The binder covered a mostly helical surface of a core-binding (CB) domain-containing protein from Lederbergia citrea, where nonpolar side chains lay among lysines and asparagines, with loops along the edges. The binder itself was a helical miniprotein of 67 residues.

Target sequence: MGALKEQSRYDLLLAQFQYSDLYLNEKTKRSLERIRTFLYEETDVHYLVFIRQETLIQYLQYHRSKKFNRISFIQAINDIKIFLFFLKSKKEITSIPKIDLSLQNLNLWINL

Starting binder sequence: SPFDRPFDLDNPEDRRANIREVGLAIIAERGKGYSPEQLDRLRERVAAALAADAGEDPEDVLALIRQ

Co-folded model of the target and the binder:
Amino acid sequence: MGALKEQSRYDLLLAQFQYSDLYLNEKTKRSLERIRTFLYEETDVHYLVFIRQETLIQYLQYHRSKKFNRISFIQAINDIKIFLFFLKSKKEITSIPKIDLSLQNLNLWINL
Amino acid sequence: SPFDRPFDLDNPEDRRANIREVGLAIIAERGKGYSPEQLDRLRERVAAALAADAGEDPEDVLALIRQ
């Protein structure tokens, strides 16, 4: 039962990241895969409807802190843009989180 | 919201718009109260940092955030 619940979260996230009714190129698919992997490995998210700006900021901070397999800040921002567009395609998602590009969020990424 | 459409970072216009948007946001917040000369020094530093991050030419990024 417990093992099925953890596998169930993996399966729940994987099912919510299905885009068979969207025509997506490989780079867009990789962007969505990076976010799905982050949500599973670094957060407790079960359902995309509950994602808020704080989770998106965590994604940026996560790639800021990585030593290996880092992506650029510009790519991480674009991953989020792709993800928010993907969320808009899902009928069960009624509220799309916004991300504030204010200095406070950006300063955590770029040390100036 | 800035995330209304999918972006293709292999499309030069999309890539440049993304870099410019980020750069201008940093400059607008960090440069509050700066003189014109201080703002331009900040633009140079921001352009260098973003160019290093994105693998771009610093002069190209600087041109983007100056316009």

Every structure and verdict here came from prediction, and no affinity was measured. Each change was made in the binder, and each design was built on and compared with the best design so far.

The first design combined F3→I and L42→F, and the pair was predicted to be neutral. Binder F3, in helix 1, had rested against target I80, K81, L84 and I99, while binder L42, in helix 3, had no consistent partner. The new design could not be placed on the target reliably, so what the new side chains did was unclear. The starting sequence was kept.

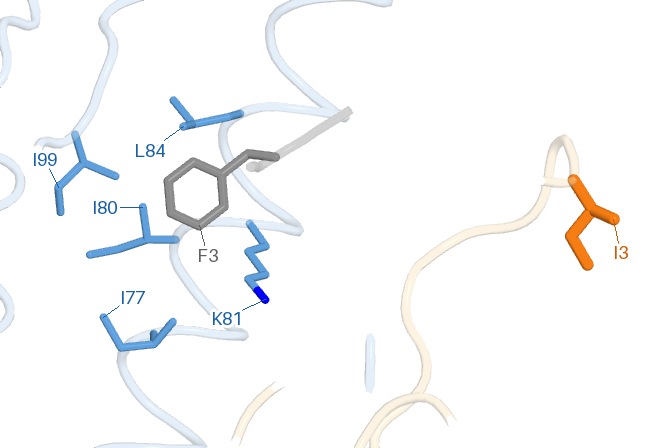
F3→I, with the variant laid onto the earlier pose, shows the old side chain in gray, the new one in orange and target I77, I80, K81, L84 and I99 in blue. Throughout, dashed lines are the polar contacts of just the one model drawn; only those that persist from model to model count as bonds in the text.

With P6→M and N18→L, predicted binding was much stronger. In helix 1, methionine lay against target F85, as proline had. In helix 2, binder N18 had made hydrogen bonds to target K81 and the backbone of I74; leucine instead nestled among target I74, I77, N78 and K81. Elsewhere, binder F3 reached target F85, binder F7 formed a backbone hydrogen bond with target N78, and binder D8 formed a salt bridge with target K27. Covering a largely nonpolar patch with leucine may have been worth more than the lost hydrogen bonds, although the two changes shared the credit. Both were carried forward.

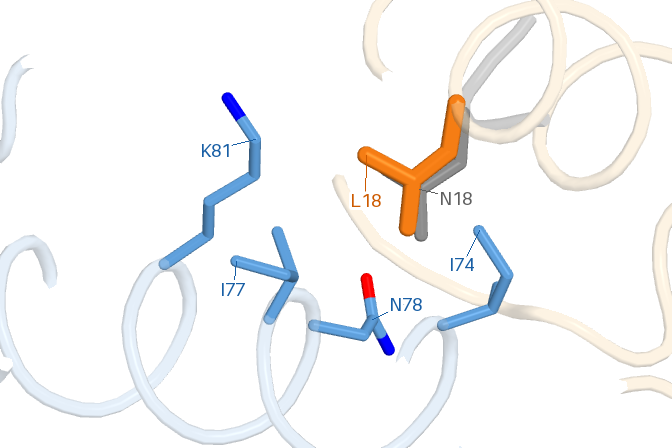
N18→L is shown with target I74, I77, N78 and K81.

On its own, E21→R was predicted to be deleterious. Binder E21, in helix 2, had formed a salt bridge with target K81 and touched L101. Arginine put a positive charge beside that lysine, probably turning attraction into repulsion, and binder D53 also lost touch with target W109. Glutamate stayed.

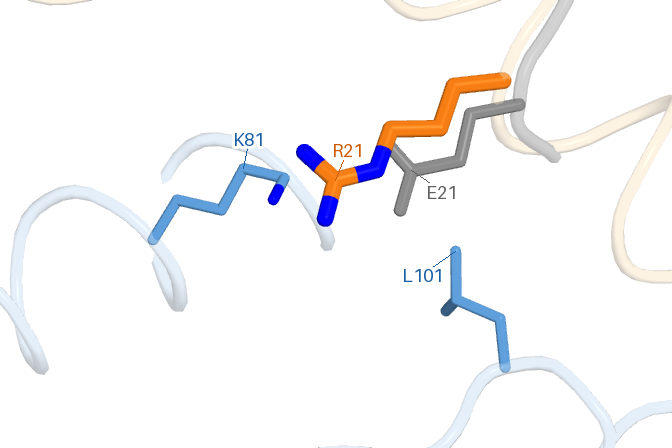
E21→R is shown with target K81 and L101.

A design carrying F7→Y and L9→I underperformed in silico. In helix 1, tyrosine kept the backbone hydrogen bond to target N78 and the contact with K81, but lost the phenylalanine's packing against I82 and F85. In the following loop, isoleucine still met target I74 and Q75 but no longer N78. An added hydroxyl may have suited the nonpolar patch poorly, or branching nearer the backbone may have limited the loop residue's reach. Neither change was retained.

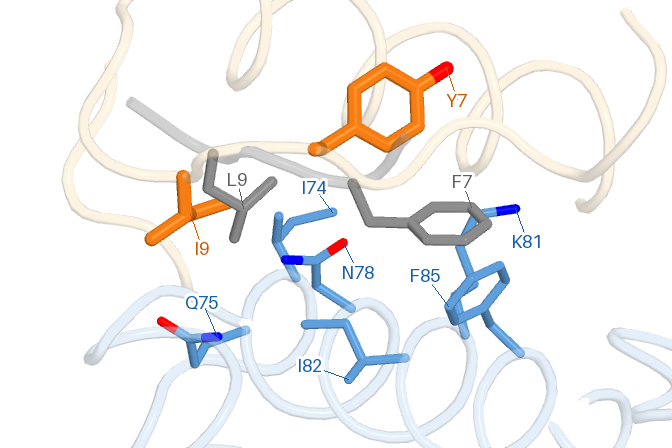
F7→Y and L9→I are shown with target I74, Q75, N78, K81, I82 and F85.

The single change E21→Y was predicted to be harmful and was discarded. Tyrosine gave up the salt bridge to target K81 and only grazed L101. Since it carried no charge, the result suggested that the trouble with arginine went beyond repulsion: losing the negative partner for that lysine appeared costly in itself.

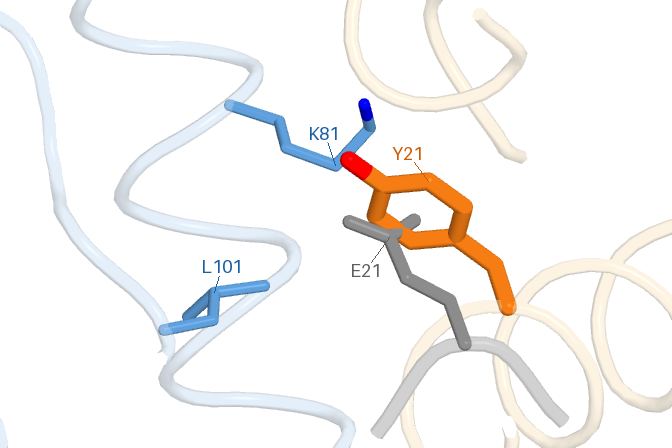
E21→Y is shown with target K81 and L101.

Together, L9→K and L18→N were predicted to be severely damaging. Binder L9 had lain against target I74, Q75 and N78, and binder L18 against the overlapping patch of I74, I77, N78 and K81. With both leucines replaced, no trustworthy pose emerged. Making this cluster polar plausibly undermined the interface, but the blame could not be divided. Both leucines stayed.

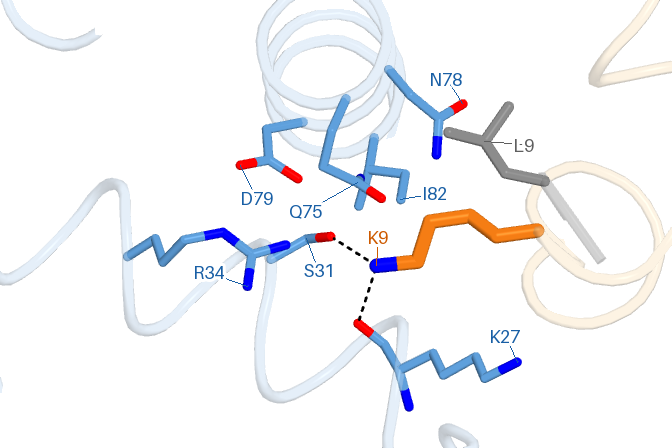
L9→K is shown with target K27, S31, R34, Q75, N78, D79 and I82.

Next came M6→Q with R30→K, a pair predicted to be tolerated. Glutamine kept methionine's contact with target F85 and added I82. In helix 2, binder R30 had donated a hydrogen bond to the backbone of target L112, whereas lysine merely brushed N107. Unless a gain offset a loss, neither methionine nor that hydrogen bond seemed essential. The best design so far was unchanged.

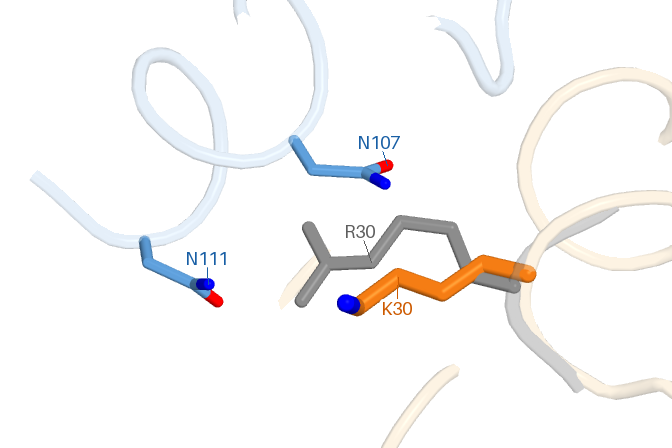
R30→K is shown with target N107 and N111, with the old binder laid onto the new pose.

Predicted binding was weaker with M6→I and D53→S. Isoleucine touched target I82 and F85, much as glutamine had. In helix 3, serine preserved the aspartate's hydrogen bond to the backbone of target F73 but lost its packing against S72, F73 and W109. Binder V22 also drew away from target I74. The lost contacts pointed toward serine being too small, though isoleucine could have contributed. Both changes were dropped.

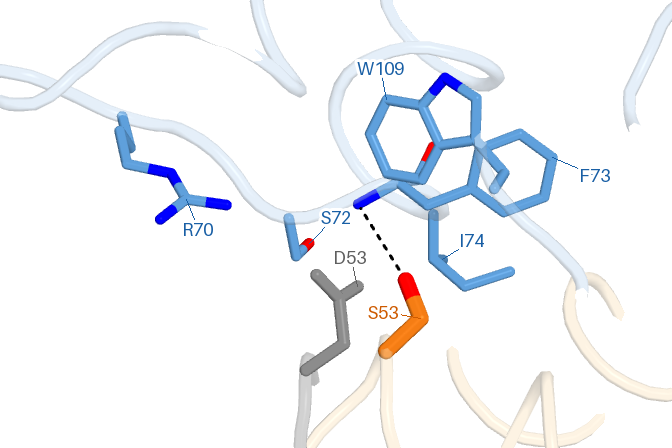
D53→S is shown with target R70, S72, F73, I74 and W109.

When F3→I was made alone, it was predicted to be beneficial. In the best design so far, binder F3 lay against target L22, L24, F85 and F86, a different setting from its starting one. Isoleucine kept L24 and F85, gave up L22 and F86, and picked up I82. A compact branched side chain may have fitted this nonpolar patch better than a ring. The change had earlier been part of a neutral pair, a reminder that an outcome can depend on the rest of the sequence. This time it was carried forward.

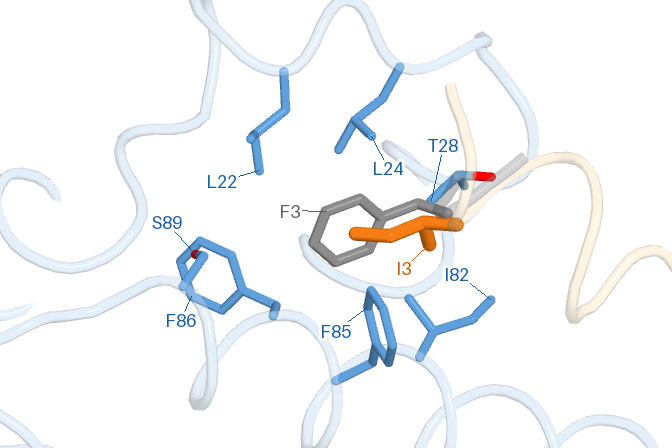
F3→I is shown with target L22, L24, T28, I82, F85, F86 and S89.

The conservative change D4→E was predicted to be deleterious. Binder D4, in helix 1, had sat against target L24 and N25, making hydrogen bonds to T28 and the backbone of N25. Glutamate lost these and made only a glancing contact with target K88. Its neighbors shifted too: binder I3 left target L24 and I82, and binder F7 left I82, although binder M6 gained it. The charge was the same, so one extra methylene had probably spoiled the hydrogen-bond geometry. Aspartate was kept.

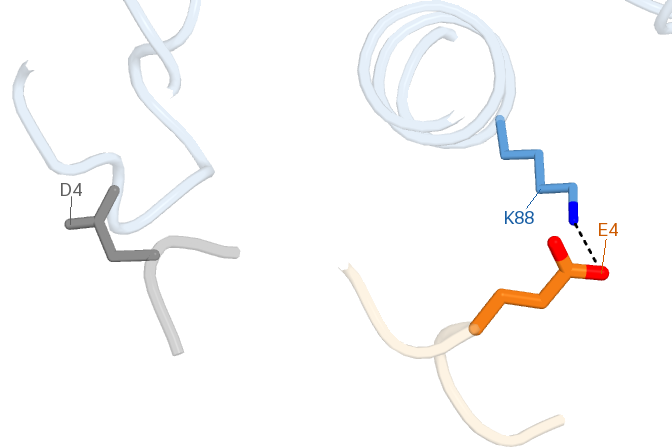
D4→E is shown with target K88, with the old binder laid onto the new pose.

The design with L18→D and D60→E underperformed by a wide margin in silico. Aspartate formed a salt bridge with target K81 but surrendered leucine's packing on I74, I77, N78 and K81. Binder position 60, in helix 4, had no lasting target contact before or after, making position 18 the likelier cause. A new salt bridge apparently could not repay the cost of placing a charge on a nonpolar patch, and the pair was set aside.

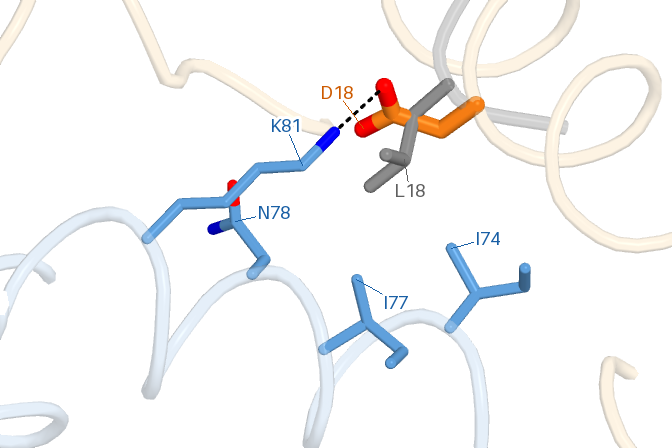
L18→D is shown with target I74, I77, N78 and K81.

Two loop changes, L9→M and D10→S, were predicted to be harmful in combination. Methionine met the same target residues as leucine, I74, Q75 and N78. Serine replaced the aspartate's packing and salt bridge at target K27 with a hydrogen bond. Binder D8 lost its own salt bridge to that lysine, and binder L18 slipped off target I77. Weaker charge pairing around K27 was a reasonable explanation, though neither change was tested alone. The loop was left as it had been.

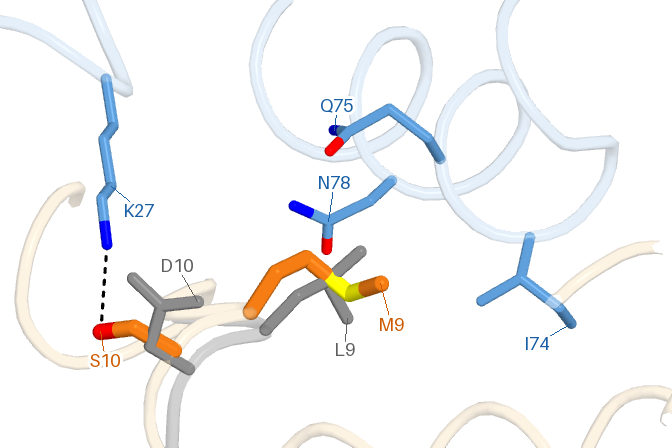
L9→M and D10→S are shown with target K27, I74, Q75 and N78.

A design with D14→V and L42→F outperformed the best design so far in silico. Binder position 14, in helix 2, made no regular contact with the target as either residue, so contacts could not explain any effect it had. At binder position 42, phenylalanine reached target L112, which leucine had not engaged. The larger ring may have extended the nonpolar interface, but an indirect contribution from valine remained possible. Both were carried forward.

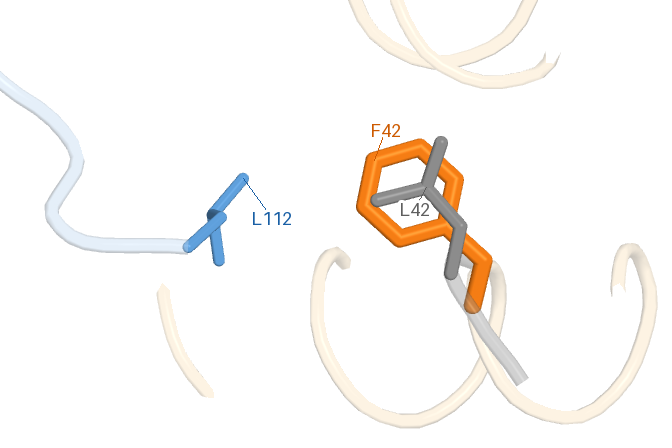
L42→F is shown with target L112.

Predicted binding became much weaker with E21→L and V22→I, both in helix 2. Binder E21 had paired with target K81, and binder V22 had fitted against target F73 and I74. The new design had no dependable pose. Removing the acid was consistent with the earlier losses at position 21, and the bulkier isoleucine might have added crowding. Neither was adopted.

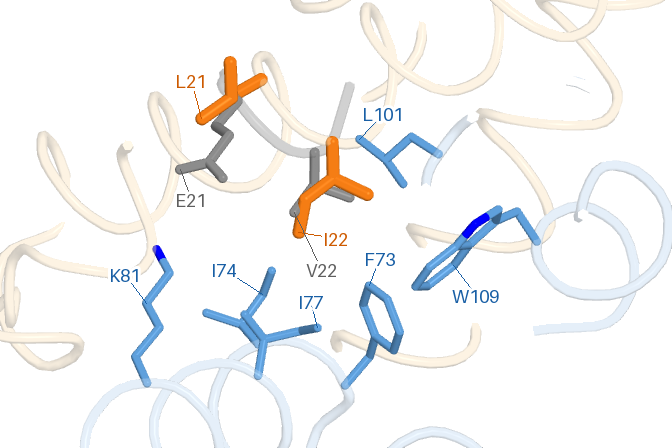
V22→I and E21→L are shown with target F73, I74, I77, K81, L101 and W109.

The combination of D4→Q and L18→H was predicted to be damaging. Glutamine held on to target N25, including the backbone hydrogen bond, but lost L24 and the bond to T28. Histidine packed against target I74, I77, N78 and K81 and made hydrogen bonds to K81 and the I74 backbone, while binder A54 gained contact with target I74. These additions may have been outweighed by the losses at position 4 or by the cost of burying a polar ring. The design was not taken further.

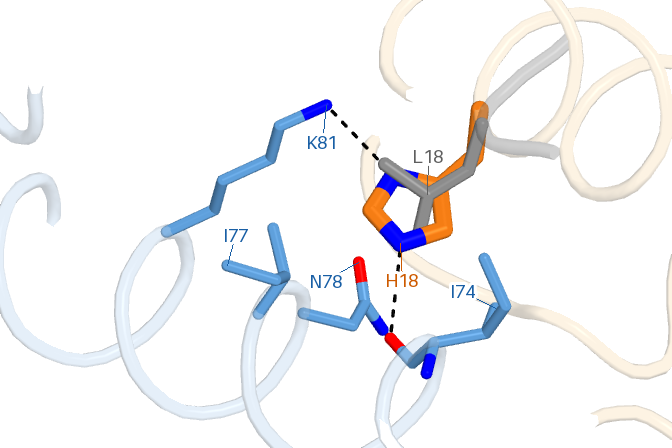
L18→H is shown with target I74, I77, N78 and K81.

Pairing D4→E with E21→L was predicted to be highly deleterious. The changes replaced the aspartate that bonded to target N25 and T28 and the glutamate that paired with target K81, and the binder's position became uncertain. Disturbing two separate polar anchors was a plausible cause, in keeping with the earlier results at each site. Both original residues stayed.

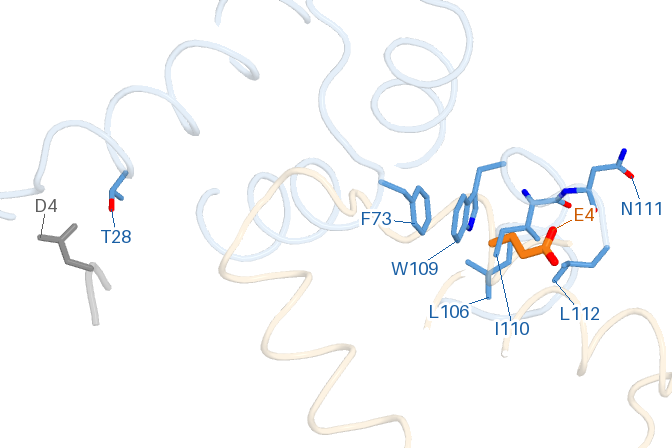
D4→E is shown with target T28, F73, L106, W109, I110, N111 and L112, with the variant laid onto the earlier pose.

The best design overall carried F3→I, P6→M, D14→V, N18→L and L42→F. Its predicted binding was far stronger than that of the starting design, and its interface was modelled with confidence.

Final binder sequence: SPIDRMFDLDNPEVRRALIREVGLAIIAERGKGYSPEQLDRFRERVAAALAADAGEDPEDVLALIRQ

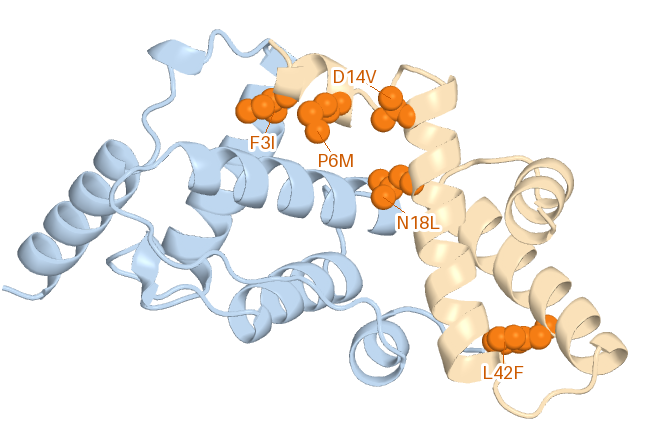
The final complex is shown with the target in pale blue, the binder in pale orange and the side chains that differ from the start as orange spheres.

For this target, the predictions favored a nonpolar center with well-fitted acidic residues around it. At the center, they preferred leucine at binder position 18, against target I74, N78 and K81, flanked by binder L9 and V22. Isoleucine at binder position 3 and phenylalanine at 7 covered target I82 and F85, and phenylalanine at 42 extended the interface to target L112. Among the binder's acids, they favored a short aspartate at 4 for target N25 and T28, glutamate at 21 for target K81, aspartates at 8 and 10 for target K27, and aspartate at 53 beside target S72, F73 and W109. Binder positions 6 and 30 looked more permissive.

The clearest things to avoid, according to the predictions, were lengthening binder D4 and replacing binder E21 with a positive or uncharged side chain, since these were harmful as single changes. Evidence from paired changes also argued against polar or charged residues at binder position 18 and against shrinking binder D10 or D53 to serine.